The target is the Mob1-like protein from Giardia.

Target sequence: MPAAKTRTIKVTKTDKGGLQELTVEELKDLFQDFIPGDIMDSVTLPPGEDLNEWLAVNVYEFFESIQLIYSTCEKVCNEKAITCVEMNAGENCKYLWQDGRVYKKPTPVTAPMYITLLFQWVQGQLEDEAIFPTSPTTPLPKEFPKIVRNIFRRLFRVYAHIFMCHYGTLVEKNIAQTFNTCLKHFLLFVREFQLIEANELEPLRIILDKI

Starting nanobody, numbered sequentially along its chain: EVQLVESGGGLVQPGGSLRLSCAASGFTFSGYFMYWVRQAPGKGLEWVATIDHYSNLIYYVDSVKGRFTISRDNAKKSLYLQMNSLRAEDTAVYYCARRAPGREGFVKIGGRLFYRGQGTLVTVSS

This is the structural model for those sequences.
Amino acid sequence: MPAAKTRTIKVTKTDKGGLQELTVEELKDLFQDFIPGDIMDSVTLPPGEDLNEWLAVNVYEFFESIQLIYSTCEKVCNEKAITCVEMNAGENCKYLWQDGRVYKKPTPVTAPMYITLLFQWVQGQLEDEAIFPTSPTTPLPKEFPKIVRNIFRRLFRVYAHIFMCHYGTLVEKNIAQTFNTCLKHFLLFVREFQLIEANELEPLRIILDKI
Amino acid sequence: EVQLVESGGGLVQPGGSLRLSCAASGFTFSGYFMYWVRQAPGKGLEWVATIDHYSNLIYYVDSVKGRFTISRDNAKKSLYLQMNSLRAEDTAVYYCARRAPGREGFVKIGGRLFYRGQGTLVTVSS
């Protein structure tokens, strides 16, 4: 059996008496335990598969995964939490919502509102027959790669918010290893297919060397 | 050719147990989330359980949580559903599924495309 690398994580209490926002250095150190296995087996384009079809499958799976993970944080991700009064991936990265419908210009909203709107938007993309046709003989649209990149860019923001702002909750609920594995998988997939520009990955730069 | 072959269904009394199996072939099994879905008589397809590539994320519809256990063996390309404390409302054809894109046998569940097998019938009756 491997030597125990069991790590007791102690979170310093604040004046408010609870788990607190972790420092960047603490987050970097905590991003290390993953489920065993070769994640690249689930990332690389399988032989004989079409790239856009592979991307489509993975959009569904990543969307499903992040919704489940975020559900564990819903009670603490609210407008009363200082880290959630605006959508962000840490102090230096704020996100504004824009959808060209109700929110025609970039609009600050709370993190829970942002994530609700984002999940609704992704669901709408996945239900759109012009983007994700249900007939096996209908090809994916030629603009599909651009649409997929936009979906991945937005999904990244949820992963990043949870990592930067709610990691303590993941530790409390004993799912930090689960989240680390999901995030590593997401980032490796994004890297493999060049789905997100390097400047947009900046909030998580501290862990990109560890994947 | 992608194939998913379910087995292990049958007739069982309320409170009983069954273990369903699914043999997969024709695709990189370890590269996909796997699902159990079911169709009760006269009803549409319902999602039952999901397991990711590494048995890392596992989740269930509320009505079966605590009673059903999904598992997978990537080396054997097999998916399983252990069903305990069975109830009459669990009576259905159970399907092993993965995400599309389109190949023969796929169906739409909750706006999402799945490839599924032929199914195995579970009947819970006294």

All structures here, and every gain, loss or tie, are computed rather than measured.

## Trial 1: positions 32 and 113

Do Tyr32 to Asp and Leu113 to His improve the binder's predicted affinity? In the starting design, the first baseline, Tyr32 rests against target Trp54 and Val57, and Leu113 against target Thr134.

Result: No, predicted affinity drops. His113 adds a hydrogen bond to Thr134's backbone, but Asp32 finds no stable partner and the binder shifts. Losing an aromatic ring from a hydrophobic patch may be the cost, though neither substitution is tested alone.

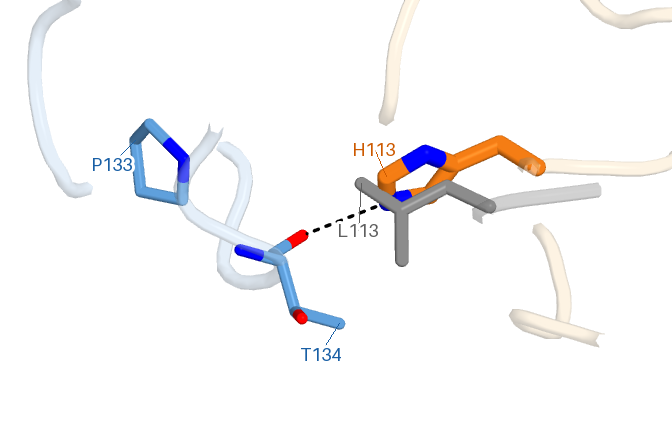
Leu113 to His beside target Pro133 and Thr134, with the old side chain gray, the new one orange and target residues blue. Here and below, any dashes link polar atoms that lie close in one sampled model; the text counts only contacts that most of the models share.

## Trial 2: positions 33 and 57

Is the binder modelled to hold more tightly with Phe33 to Tyr and Leu57 to Phe? Phe33 contacts target Glu61, while Leu57 sits among target Ser65, Leu68, Thr178 and Cys182.

Result: Seemingly not; its predicted grip loosens. Both positions keep their partners and Phe57 adds target Ile69, but binder Tyr35 loses its hydrogen bond to target Glu64. The extra bulk may disturb neighbouring contacts.

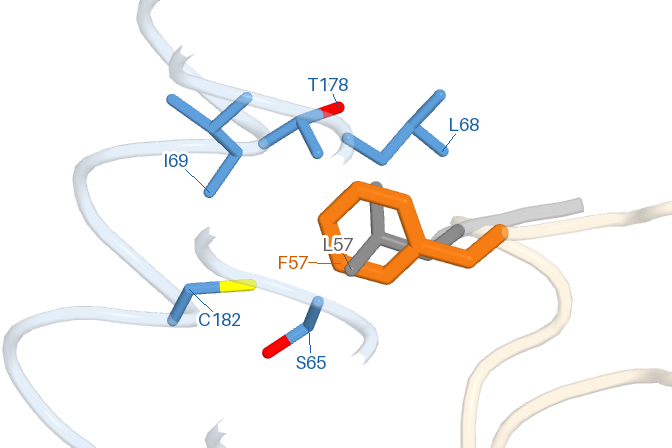
Leu57 to Phe among target Ser65, Leu68, Ile69, Thr178 and Cys182.

## Trial 3: position 56

Is predicted binding gained or reduced with Asn56 to Ala? This residue in the binder's CDR2 loop touches target Ile35 and Thr181 and hydrogen-bonds to target Thr178.

Result: Gained, by prediction, and Ala56 enters the baseline. Alanine simply rests on Thr178, while binder Tyr54 now reaches target Ile35 and binder Leu57 reaches target Ile69. A small side chain probably lets the loop settle better, outweighing the lost hydrogen bonds.

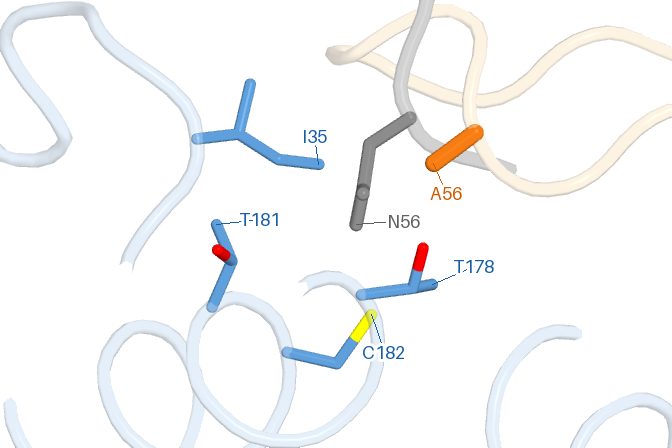
Asn56 to Ala near target Ile35, Thr178 and Thr181.

## Trial 4: positions 52 and 103

Do Asp52 to Phe and Arg103 to Tyr raise the binder's computed affinity? Asp52 has no lasting target contact. Arg103 forms a salt bridge with target Glu53, touches target Pro136 and hydrogen-bonds to the target backbone at Thr138.

Result: No, computed affinity falls sharply. Phe52 meets target Ser65 and Cys182, while Tyr103 keeps only Pro136. Crowding at 52, lost polar contacts at 103, or both could be responsible.

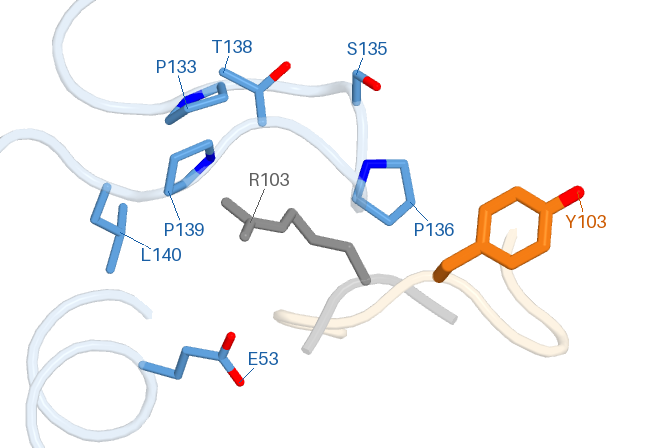
Arg103 to Tyr near target Glu53, Pro136 and Thr138.

## Trial 5: position 103

Is a tighter hold predicted with Arg103 to Gly? This removes the binder side chain that reaches target Glu53, Pro136 and Thr138.

Result: Seemingly not; the modelled grip stays similar, and the baseline keeps arginine. Gly103 only grazes Pro136, so the salt bridge appears dispensable. That suggests the previous loss came from one or both added rings.

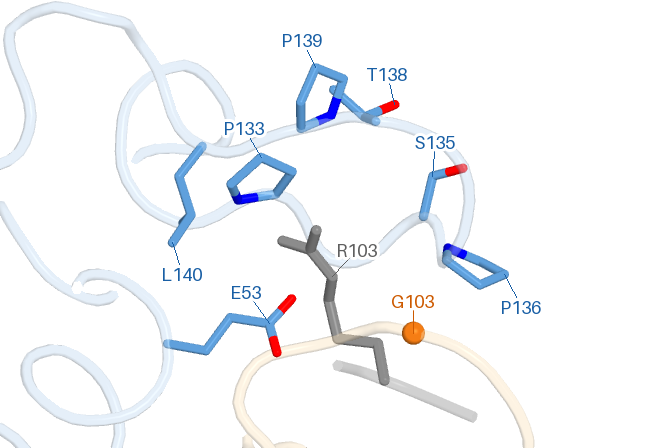
Arg103 to Gly near target Glu53, Pro136 and Thr138.

## Trial 6: position 31

Is modelled binding gained or reduced with Gly31 to Asn? This glycine in the binder's CDR1 loop lightly brushes target Ser42, Trp54 and Glu61.

Result: Reduced, in the model. Asn31 leans on Trp54, but binder Phe33 loses contact with target Glu64. Glycine may allow a backbone shape or close approach that a side chain hinders.

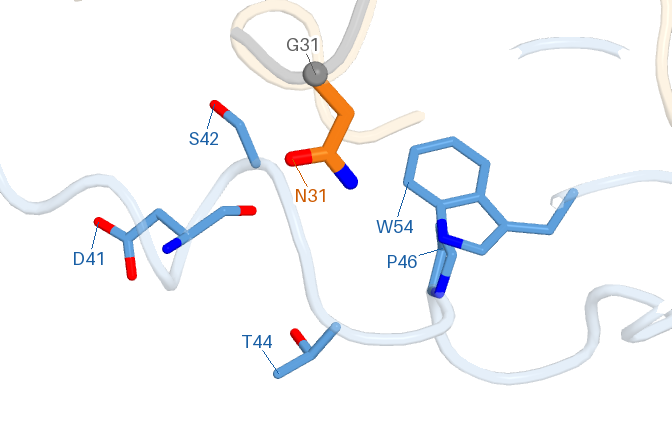
Gly31 to Asn near target Asp41, Ser42 and Trp54.

## Trial 7: positions 33 and 113

Do Phe33 to Val and Leu113 to Ile improve the binder's expected affinity? Phe33 lies against target Glu61 and Glu64, its backbone hydrogen-bonding to Glu61. Leu113 touches target Thr134.

Result: No, expected affinity drops. Ile113 keeps its partner, whereas Val33 retains Glu61 but loses the hydrogen bond and the Glu64 contact. Valine may cover this helix less well, although the pairing leaves the cause uncertain.

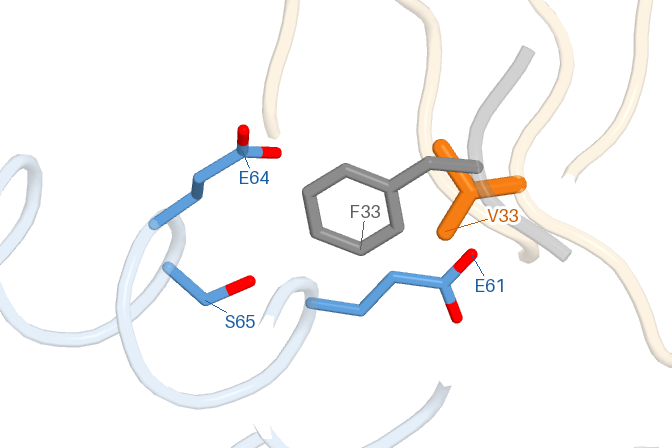
Phe33 to Val facing target Glu61, Glu64 and Ser65.

## Trial 8: position 106

Is the Phe106 to Tyr variant predicted to hold more tightly? Phe106, in the binder's CDR3 loop, lies against target Thr134 and Pro136.

Result: Seemingly not; its predicted grip is much the same, and the baseline stands. Tyr106 only skims Thr134, suggesting that the original ring's packing contributes little.

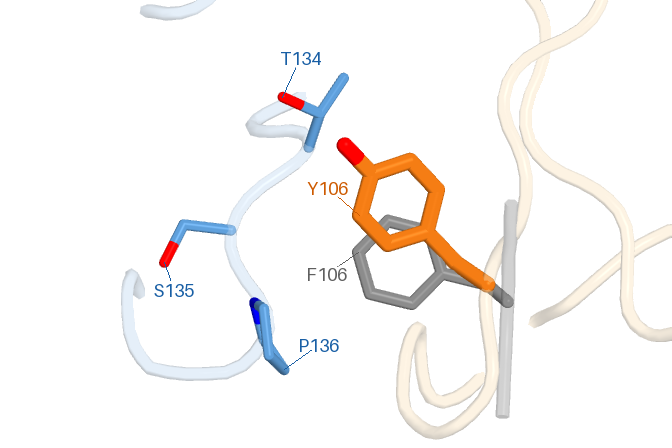
Phe106 to Tyr beside target Thr134, Ser135 and Pro136.

## Trial 9: positions 53 and 106

Is computed binding gained or reduced with His53 to Ile and Phe106 to Arg? Binder His53 hydrogen-bonds to target Glu61 and touches target His185; Phe106 contacts target Thr134 and Pro136.

Result: Neither; computed binding is about unchanged, and the pair is not kept. Ile53 makes only glancing contact with target Ser42 and His185. Arg106 retains Pro136 and hydrogen-bonds to the target backbone at Thr134 and Ser135. Both positions may be tolerant, or their effects may cancel.

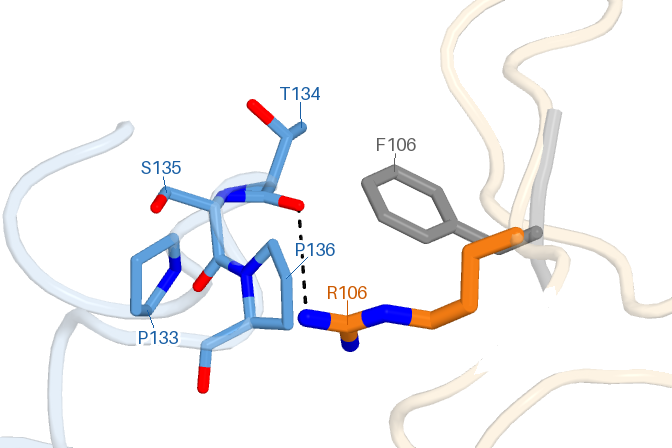
Phe106 to Arg along target Pro133 through Pro136.

## Trial 10: position 106

Does Phe106 to Arg alone improve the binder's predicted affinity? It replaces the ring resting on target Thr134 and Pro136.

Result: No, predicted affinity is steady, and Phe106 stays. Arg106 touches Pro136 and hydrogen-bonds to its backbone, perhaps an even trade for the lost packing. This implies that His53 to Ile was also roughly neutral.

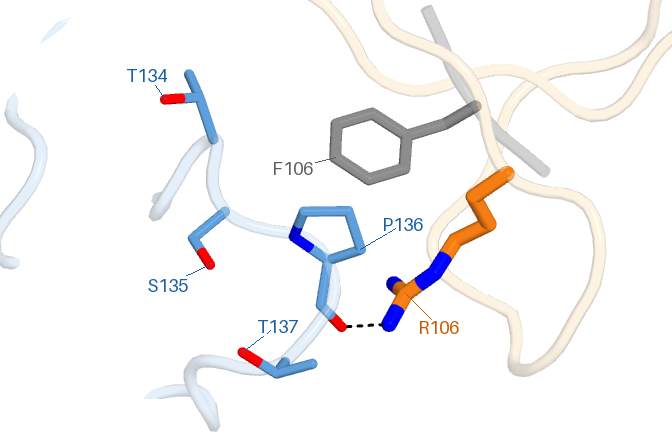
Phe106 to Arg along target Thr134 through Thr137.

## Trial 11: position 57

Is a tighter hold expected with Leu57 to Phe alone? The binder's leucine nestles among target Ser65, Leu68, Ile69 and Thr178.

Result: Seemingly not; the modelled grip loosens. Phe57 gains target Cys182 but gives up Ser65, and binder Phe106 leaves target Pro136. Consistent with trial 2, a rigid ring probably fits this helical surface less well than leucine does.

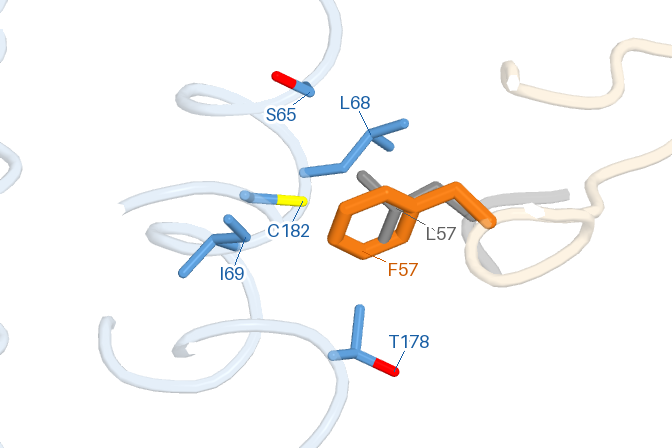
Leu57 to Phe among target Ser65, Leu68, Ile69, Thr178 and Cys182.

## Trial 12: position 31

Is predicted binding gained or reduced with Gly31 to Ser? The binder's glycine makes only faint contact with target Ser42, Trp54 and Glu61.

Result: Reduced, by prediction. Ser31 touches Trp54 and hydrogen-bonds to the target backbone at Asp41, so the contacts do not explain the loss. Since asparagine also fares worse, glycine's backbone freedom may be what matters.

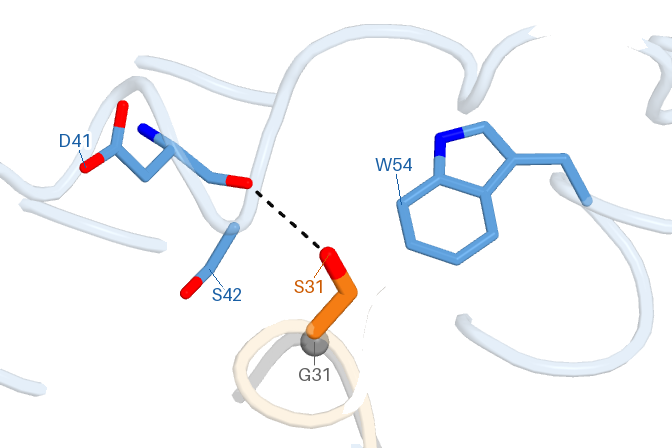
Gly31 to Ser near target Asp41, Ser42 and Trp54.

## Trial 13: positions 33 and 101

Do Phe33 to Tyr and Pro101 to Asn raise the binder's modelled affinity? Phe33 contacts target Glu61 and Glu64, and Pro101 sits against target Glu53 and Val57.

Result: No, modelled affinity drops. Asn101 keeps proline's partners and adds a hydrogen bond to target Glu49, but Tyr33 loses Glu64 and the backbone hydrogen bond to Glu61. Every variant replacing Phe33 has fared worse, suggesting it matters, though none isolates it.

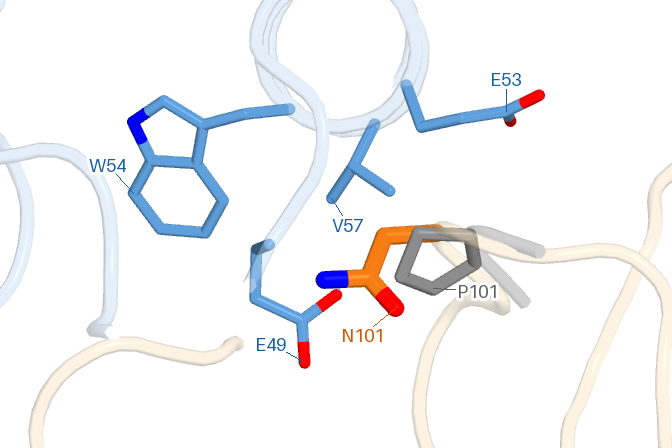
Pro101 to Asn near target Glu49, Glu53 and Val57.

## Trial 14: positions 101 and 102

Is the binder predicted to hold more tightly with Pro101 to Thr and Gly102 to Arg? Pro101 touches target Glu53 and Val57, and Gly102's backbone hydrogen-bonds to Glu53.

Result: Seemingly yes; its predicted grip tightens, and both substitutions join the baseline. Thr101 adds contact with target Glu49. Arg102 forms a salt bridge with Glu53, lies along target Pro133, Thr134, Pro136 and Leu140, and hydrogen-bonds to the target backbone at Ser135 and Thr138. Binder Arg103 also pairs with Glu49.

Arginine's long, positively charged side chain plausibly suits a site lined by an acid and backbone carbonyls. Replacing proline may also relax the loop, so the credit belongs to the pair.

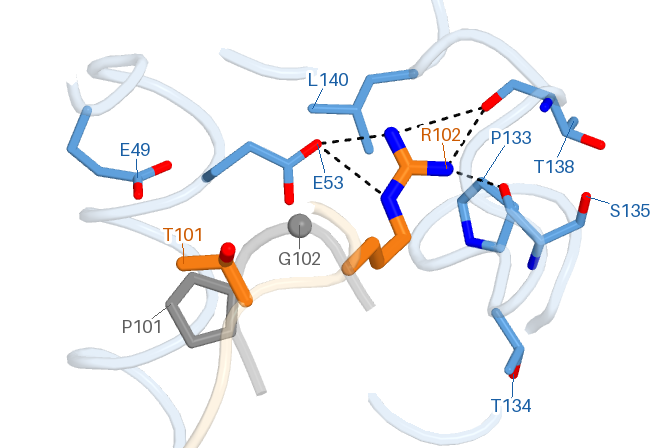
Pro101 to Thr and Gly102 to Arg near target Glu49, Glu53, Ser135 and Thr138.

## Trial 15: position 54

Is computed binding gained or reduced with Tyr54 to Ala? The binder's tyrosine presses against target Ile35, Ile39 and Thr181 and hydrogen-bonds to target His185.

Result: Gained, as computed, and Ala54 is carried forward. It scarcely reaches Ile35, Ile39 and Thr181, but its neighbours step in: binder His53 meets Ile39, and binder Ala56 gains Ile35 and a backbone hydrogen bond to target Thr178. Removing the ring likely lets CDR2 sit closer.

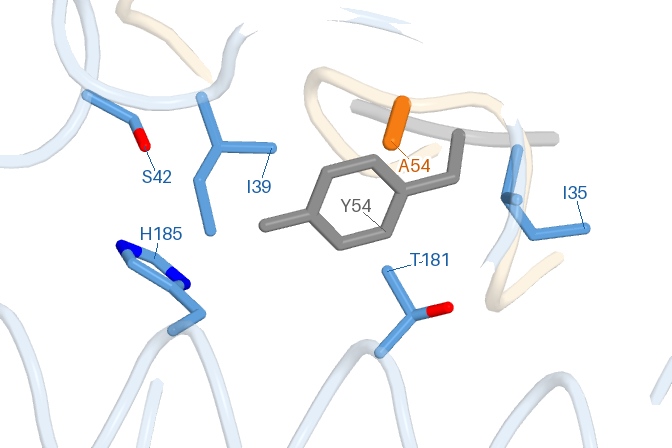
Tyr54 to Ala near target Ile35, Ile39, Thr181 and His185.

## Trial 16: position 56

Does Ala56 to Met improve the binder's expected affinity? Ala56 touches target Ile35 and Thr181, and its backbone hydrogen-bonds to target Thr178.

Result: No, expected affinity drops. Met56 spreads across target Ile35, Thr178, Thr181 and Cys182, but the hydrogen bond disappears and binder His53 loses target Ile39. The longer side chain may prop the loop away.

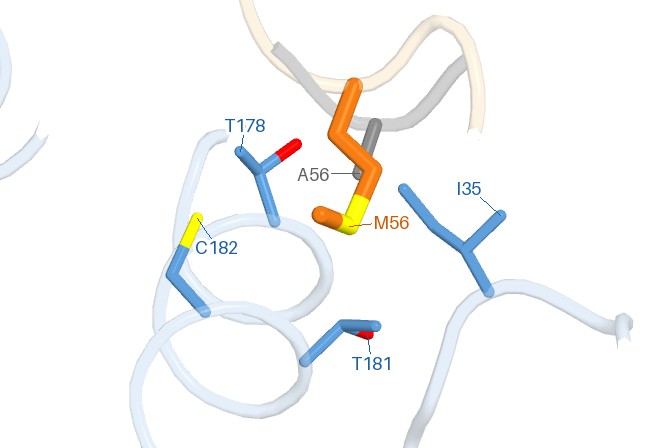
Ala56 to Met among target Ile35, Thr178, Thr181 and Cys182.

## Trial 17: position 56

Is the Ala56 to Asp variant modelled to hold more tightly? The baseline alanine again sits by target Ile35, Thr178 and Thr181.

Result: Seemingly not; its predicted grip loosens greatly. Asp56 touches Ile35 and hydrogen-bonds to Thr178, but the binder shifts and its His53 loses contacts with target Ile39 and Ser42. Burying a charge beside hydrophobic Ile35 is probably costly, on top of the added size.

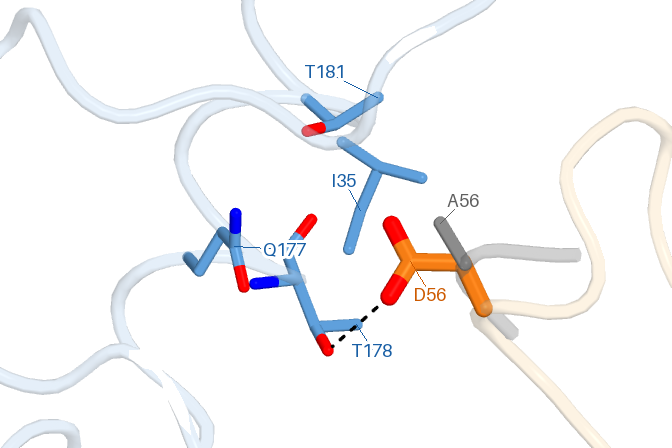
Ala56 to Asp near target Ile35, Thr178 and Thr181.

## Trial 18: position 57

Is predicted binding gained or reduced with Leu57 to Tyr? In this baseline, the binder's leucine contacts target Ser65 and Thr178.

Result: Greatly reduced, by prediction. Tyr57 loses both partners and touches only target Leu68. As with phenylalanine, the ring seems to fit poorly, and its hydroxyl finds no hydrogen bond on the target.

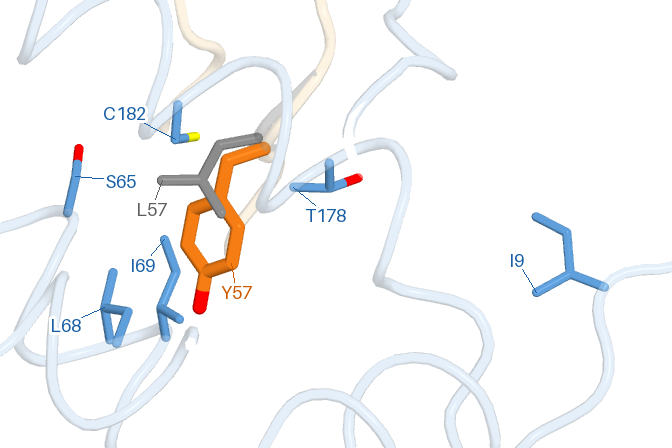
Leu57 to Tyr near target Ser65, Leu68 and Thr178.

## Which design ranks highest?

The trial 15 design is predicted to bind far better than the start. It carries Tyr54 to Ala, Asn56 to Ala, Pro101 to Thr and Gly102 to Arg.

Final sequence: EVQLVESGGGLVQPGGSLRLSCAASGFTFSGYFMYWVRQAPGKGLEWVATIDHASALIYYVDSVKGRFTISRDNAKKSLYLQMNSLRAEDTAVYYCARRATRREGFVKIGGRLFYRGQGTLVTVSS

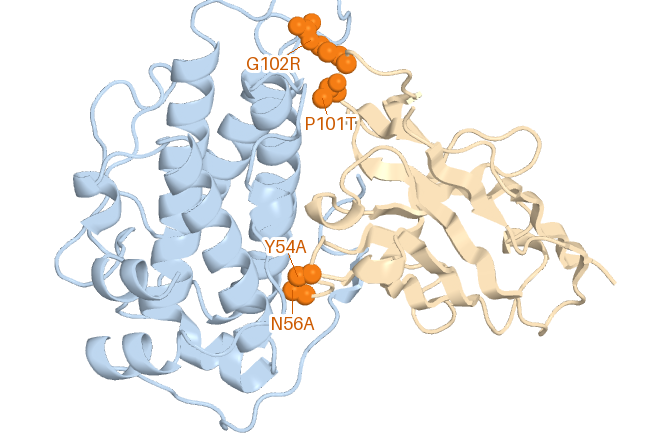
The whole final complex, with the target pale blue, the binder pale orange and side chains that differ from the start as orange spheres.

## What does this target want from a binder?

The predictions favor a compact CDR2 against target Ile35, Ile39, Thr178 and Thr181, with alanine at binder positions 54 and 56 and leucine at 57. In CDR3 they favor Thr101 together with Arg102, whose side chain links target Glu53 to the target loop from Pro133 to Leu140.

Retained binder residues complete the modelled interface. Aromatic Tyr32, Phe33 and Tyr59 rest on target Trp54, Glu61 and Leu68 respectively, while positively charged Arg99 and Arg112 meet the target helix bearing Tyr60, Glu61 and Glu64. None of these was substituted alone. Binder position 106 appears tolerant, as does 103 to glycine and probably 53 to isoleucine, at least in the earlier baseline.

The predictions disfavor replacing binder Gly31, placing aromatic rings at 57, adding bulk or especially negative charge at 56, and combining Phe52 with Tyr103. They repeatedly favor a loop that fits as a whole over extra contacts from a single side chain.